Designing a minibinder against an acyl carrier protein

The acyl carrier protein from Desulfovibrionaceae posed a problem in mixed chemistry. At the site in question, a helix displayed leucine, valine and isoleucine among acidic side chains, with lysines nearby. Burying the greasy groups is generally favorable, while taking water away from their charged neighbors is costly, and here the two lay side by side.

The target sequence was: MNHSDIEKTVNAALSEEFELDPESLTPSARIREDLGLDSLDIVDMVIVLEKAFGCKLHNKESLAKIRTVGDIHAFIAALRDQGALGESG

The starting binder, 88 residues long, was: SKAAREKRKKKFKKAMNALMGEIEDLLPILKKLGDTKNAAQLQALYDKGSYLVNNDSEIDAMSNADQEDFVEVTLMKVYAVLAFLASQ

Here is the predicted structure of the unmutated complex.
Amino acid sequence: MNHSDIEKTVNAALSEEFELDPESLTPSARIREDLGLDSLDIVDMVIVLEKAFGCKLHNKESLAKIRTVGDIHAFIAALRDQGALGESG
Amino acid sequence: SKAAREKRKKKFKKAMNALMGEIEDLLPILKKLGDTKNAAQLQALYDKGSYLVNNDSEIDAMSNADQEDFVEVTLMKVYAVLAFLASQ
């Protein structure tokens, strides 16, 4: 799964789950400040992304590092590089 | 506003139902391994979550912070158990 596929998958999941305008899902878009997602939304987002990529986010520290849509893309790419995605499964 | 509170309550239920689904998957595994301590802890979180999602008035009585805290505690426990199982 290349980076473009990660971006498309993440953005589609966010757009569908939270009814967000796809054009607002730029890499610099801040999840809380620009997209208006609160802490409950972020838990929902984590579960949605886990289902989309066949992975599990392991701790609160991972959630704290994610501030923008681009941070989500980079985090999933790092999991892919570590072999932590279940996409082939 | 009332609309905002109802929207937050729907979000809380959605997050809790997702976490309860994760717990449902973990409990049989923990019981088969004989990990009664982790099983009891997840069962307690599951039971409280189930009670809350089926009793709107109890959710309404919680502050936004309490709702977020309970969801966060539940998520962190689920992930701690997942990490433990992965290390076995």

Every structure and every effect on binding described here was computed, and none was measured. The binder faced the target with its helices 1 and 4. In each round, a script made changes to the best binder so far, which we will call the baseline.

Round 1 tried K11A and L75V, and the bottom line was poorer predicted binding. On helix 1, K11 had formed salt bridges with the target's D38 and D41, while L75 on helix 4 had rested against its V43. Losing charge and reach may have hurt, but the variant could not be placed reliably, so its contacts were unknown. The baseline stayed.

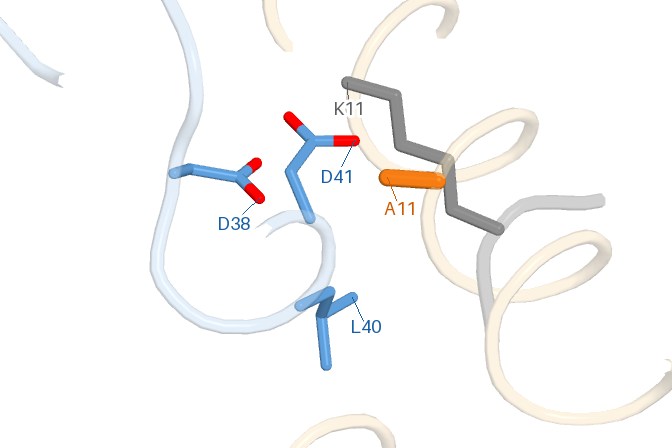
K11A is shown with the old side chain in gray, the new one in orange, and target residues D38, L40 and D41 in blue. Throughout, dashed lines are the polar contacts of just the one model drawn; a bond that most other predictions lack is treated as absent in the text.

In round 2, grafting K11M and A18I onto the baseline loosened its modelled grip, and both were dropped. Methionine kept roughly lysine's length without its charge, and isoleucine added bulk where A18, on helix 1, had touched the target's I47. No trustworthy arrangement emerged to show which mattered.

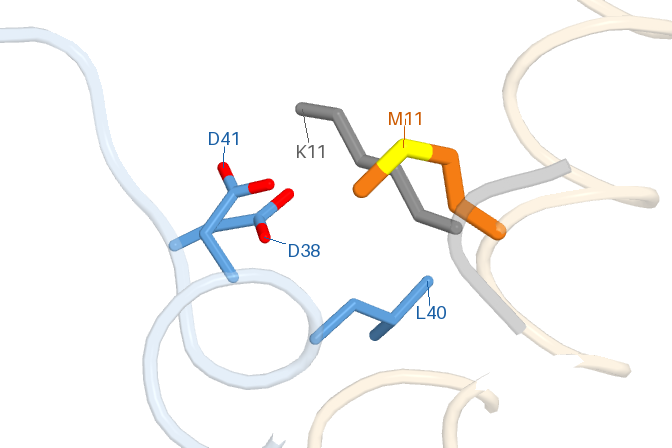
K11M is shown beside target residues D38, L40 and D41.

Round 3, with L75Q and A83G on helix 4, was probably neutral for predicted binding and was not kept. Glutamine lay against the target's V43 as leucine had, and position 83 only grazed the target's H58 either way. Position 75 seemed able to tolerate a polar side chain.

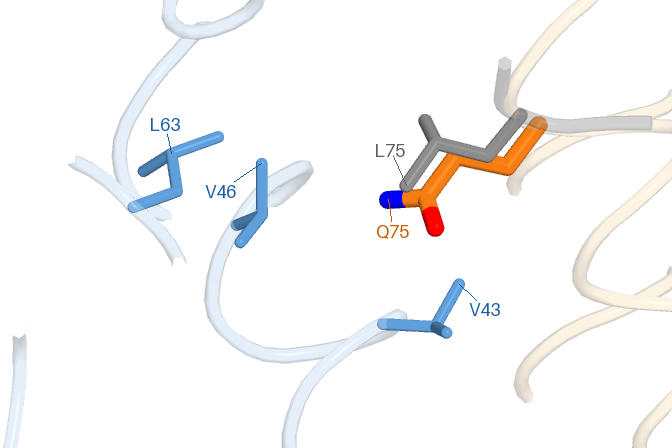
L75Q is shown with target residues V43, V46 and L63.

The outcome of E68S and Y79L in round 4 was a more stable predicted complex, and this became the baseline. On helix 4, E68 had touched the target's S39 and L40, whereas serine touched its D38. Y79 had contacted the target's V46, L57 and H58 and hydrogen-bonded to its E50, whereas leucine met its L63. The whole binder shifted, bringing K14 onto the target's I47 and E72 into a hydrogen bond with its S39. Removing a negative charge near an acidic loop may have helped, though neither change was tested alone.

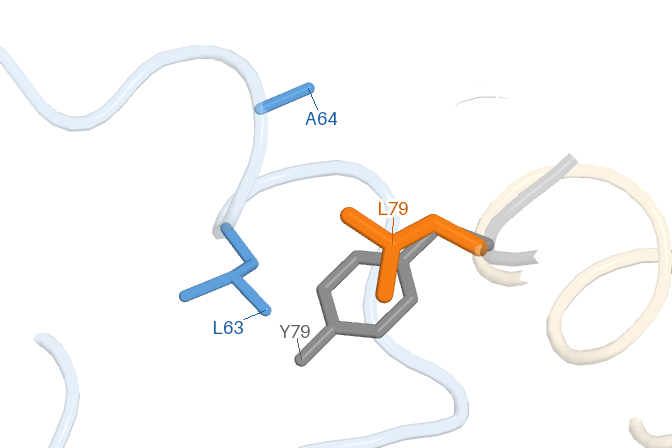
Y79L is shown with target residues L63 and A64, the old binder overlaid on the new pose.

For R8N and A83L in round 5, the bottom line was far poorer predicted binding, so the baseline stood. R8, on helix 1, had made a salt bridge to the target's D38 and leaned on its L40, while A83 had no lasting contact. The variant's placement was uncertain, but a short, neutral asparagine could not have supplied that bridge.

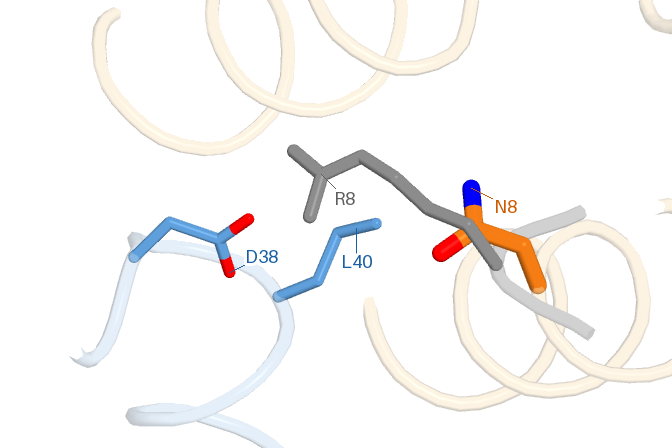
R8N is shown with target residues D38 and L40.

Grafting on R8V and E72Y in round 6 greatly loosened the predicted grip, and the pair was discarded. Valine removed the charge that had paired with the target's D38, and a bulky ring replaced the helix 4 glutamate bonded to its S39. Either could have hurt, and there was no dependable model to inspect.

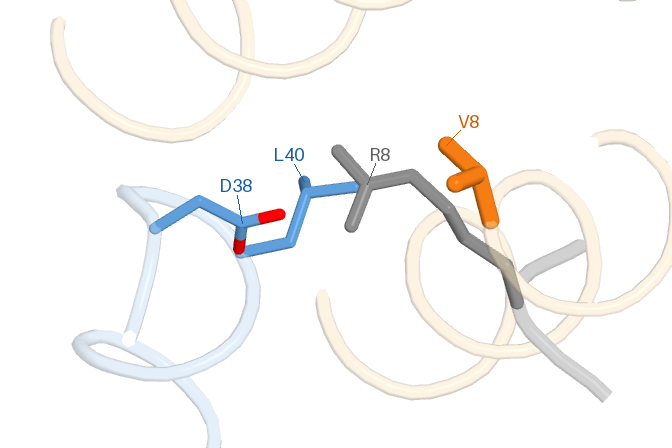
R8V is shown beside target residues D38 and L40.

Round 7 brought A18Y and V78I, predicted to make a far better binder, and both were carried forward. Alanine had reached only the target's I47, but tyrosine spread across its V46, I47, E50 and H58 and hydrogen-bonded to E50. The binder's E22 and S68 also gained hydrogen bonds, to the target's H58 and S39 backbone respectively, while L75 eased away from its V43. Position 78 on helix 4 had no consistent contact before or after, so tyrosine, suited to both greasy and polar neighbors, seemed the likelier cause.

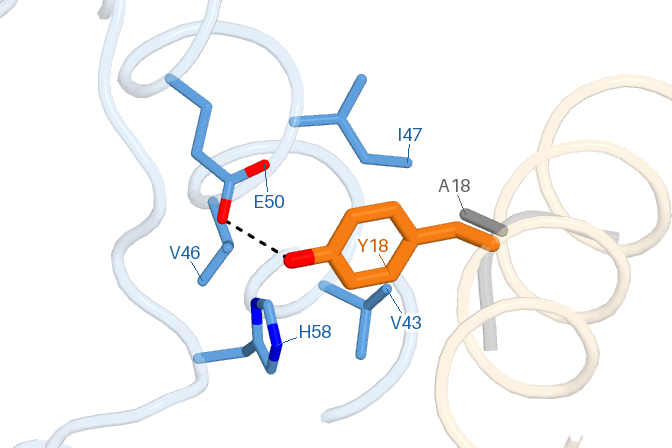
A18Y is shown with target residues V43, V46, I47, E50 and H58.

The outcome of R8H and Y18A in round 8 was a much less stable computed complex, which was rejected. Histidine held the target's D38 with a hydrogen bond in place of a salt bridge. Position 18 shrank back to touching the target's I47 alone, and the binder's E22 let go of the target's H58. This fitted a role for tyrosine, although losing arginine could also have contributed.

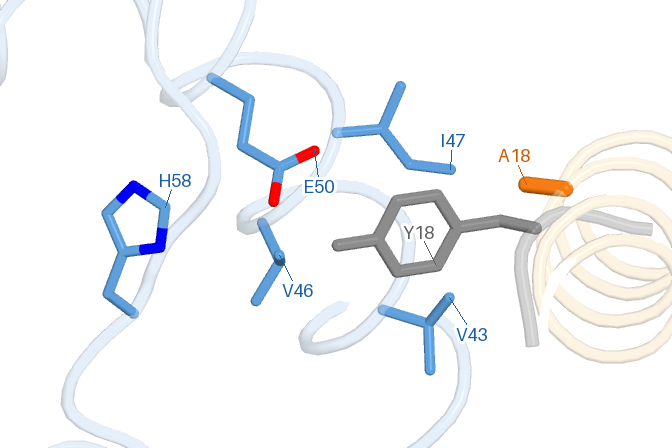
Y18A is shown with target residues V43, V46, I47, E50 and H58.

Round 9 tested A15W and L79F, which came down to far poorer predicted binding and left the baseline in place. A15, on helix 1, had sat against the target's V43, and L79 against its L63 and A64. The large rings may not have fitted, but without a reliable structure that remained a guess.

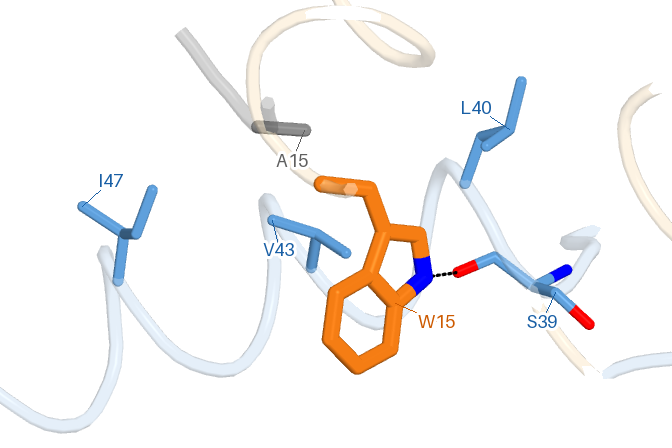
A15W is shown among target residues S39, L40, V43 and I47.

In round 10, adding F12M and L75W left the modelled grip about the same, and neither was kept. F12 on helix 1 had only brushed the target's L40, and L75 its V43. Methionine now settled against that leucine, and tryptophan covered the target's V43, V46 and L63. The contacts did not explain why this brought no gain.

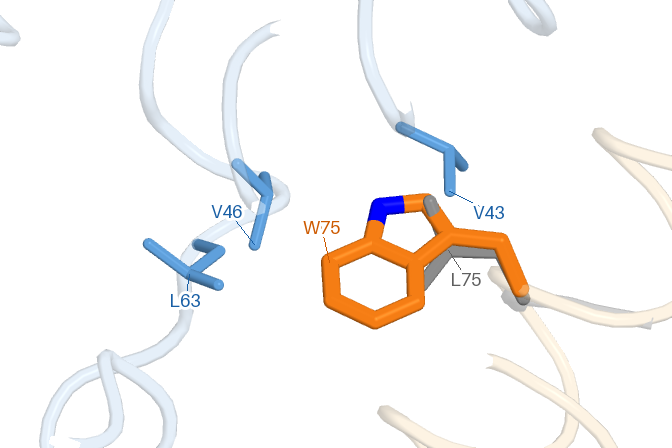
L75W is shown with target residues V43, V46 and L63.

Round 11, with R8V and K14W, gave what was expected to be a far worse binder, and it was set aside. Valine lost the bridge to the target's D38 and nearly all contact with its L40. Tryptophan, also on helix 1, touched the target's I47 as lysine had. Stripping positive charge from a helix facing acidic residues was a plausible cause.

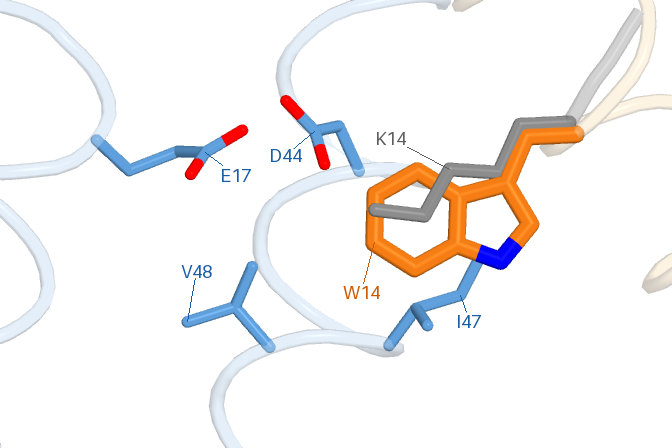
K14W is shown with target residues E17, D44, I47 and V48.

The outcome of A15V and L75F in round 12 was a stabilized predicted complex, which became the baseline. Valine extended alanine's contact with the target's V43 to its L40 and D44. Phenylalanine lay against the target's V43 and L63, where leucine had hardly made contact, and the binder's K14 gained a salt bridge to the target's E17. Together the changes probably filled the space over the hydrophobic patch more snugly.

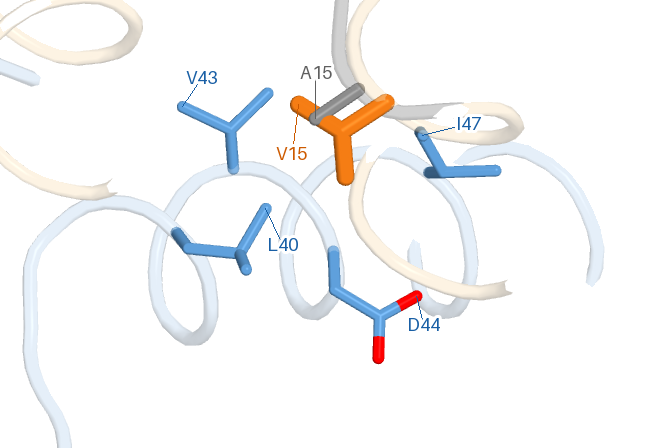
A15V is shown among target residues L40, V43, D44 and I47.

The bottom line on L19V and S68N in round 13 was essentially unaffected predicted binding, so the baseline held. On helix 1, valine largely gave up leucine's contact with the target's V43. Serine had hydrogen-bonded to the target's S39 backbone, whereas asparagine bonded to its D38 and the backbone of its L40. Gains and losses may have cancelled.

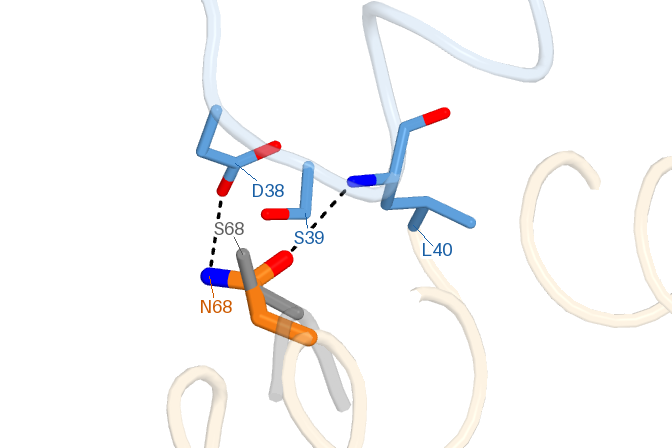
S68N is shown with target residues D38, S39 and L40.

In round 14, grafting V71A and L82Y onto helix 4 improved the predicted grip, and both joined the baseline. Alanine kept valine's contact with the target's L40 but left its V43. Position 82 moved from the target's K60 to its H58, which the binder's L79 now reached too. An aromatic ring can sit well against histidine, and the smaller alanine may have let the helix settle, but the credit could not be divided.

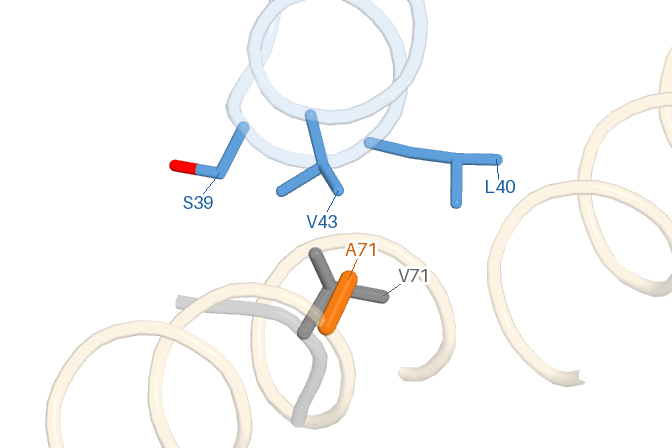
V71A is shown with target residues S39, L40 and V43.

Round 15 paired N64S with S68A, probably a neutral move for computed binding, and the baseline remained. Position 64 on helix 4 only skimmed the target's D38 before and after. A68 still touched that aspartate but lost serine's hydrogen bond to the target's S39 backbone, suggesting that the bond contributed little.

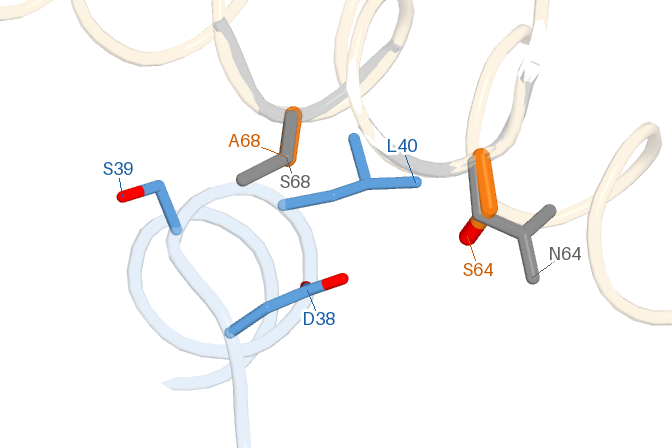
S68A and N64S are shown with target residues D38, S39 and L40.

The outcome of R8H and E72F in round 16 was a destabilized predicted complex, so both were dropped. Histidine stayed against the target's L40 without arginine's bridge to its D38. Phenylalanine stayed against the target's S39 without glutamate's hydrogen bond. Mere contact apparently did not replace the polar interactions, although packing also changed elsewhere.

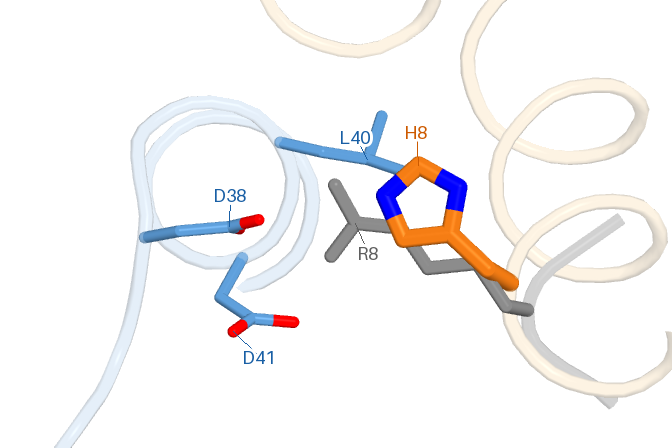
R8H is shown with target residues D38, L40 and D41.

In round 17, S68A and M76Q amounted to little difference in predicted binding and were not adopted. Alanine again gave up the bond to the target's S39 backbone. On helix 4, glutamine hydrogen-bonded to the target's K60, which methionine had scarcely reached. Such bonds may have been worth little because water competes for them.

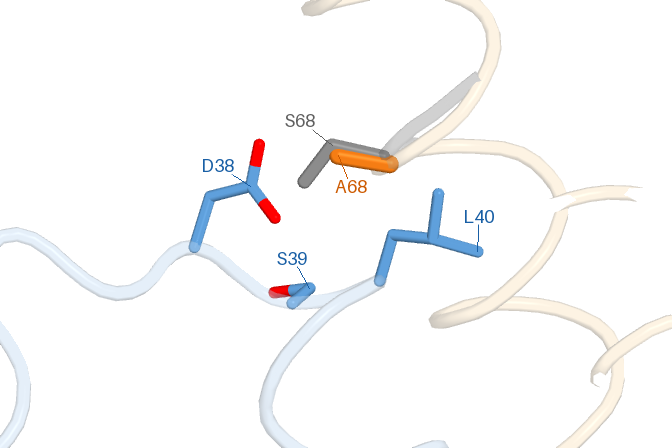
S68A is shown beside target residues D38, S39 and L40.

Grafting on K11Q and V15I in round 18 loosened the modelled grip, and the baseline was retained. Lysine's salt bridges to the target's D41 and D44 became hydrogen bonds from a neutral glutamine. Isoleucine touched the same residues as valine, while the binder's K14 and L19 lost contact with the target's I47 and V43 respectively. Lost charge, crowding or both could have been responsible.

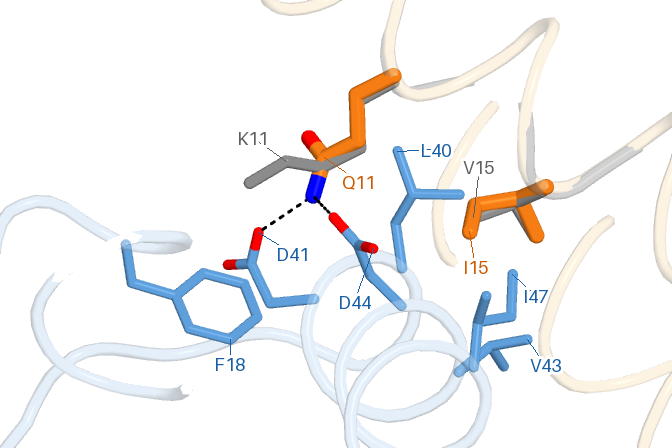
K11Q and V15I are shown with target residues F18, L40, D41, V43, D44 and I47.

The best design was therefore the one from round 14, carrying A15V, A18Y, E68S, V71A, L75F, V78I, Y79L and L82Y. It was predicted to bind far better than the start, with a confidently modelled interface.

Its sequence was: SKAAREKRKKKFKKVMNYLMGEIEDLLPILKKLGDTKNAAQLQALYDKGSYLVNNDSEIDAMSNADQSDFAEVTFMKILAVYAFLASQ

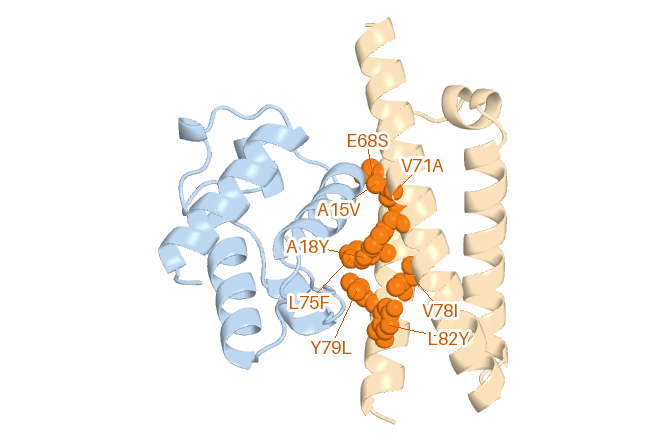
The final complex is shown with the target in pale blue, the binder in pale orange, and side chains that differ from the start as orange spheres.

So what did this target want? The predictions favored positive charge along binder helix 1, with R8 meeting the target's D38, K11 its D41 and D44, and K14 its E17 and D44. Every round that replaced R8 or K11 fared worse, although each included another change.

Over the target's hydrophobic L40, V43, V46, I47 and L63, the predictions favored a binder with a modest valine at 15, a tyrosine at 18 that also bonded to the target's E50, and phenylalanine at 75 with leucine at 79. A small residue at binder position 71 did well together with tyrosine at 82. These preferences all came from paired changes, and positions 68 and 75 tolerated several kinds of side chain.

What the predictions argued against most consistently was neutralizing the basic face of helix 1. More tentatively, they disfavored shrinking Y18, going larger than valine at 15, or placing an acid at 68 or an aromatic ring at 72.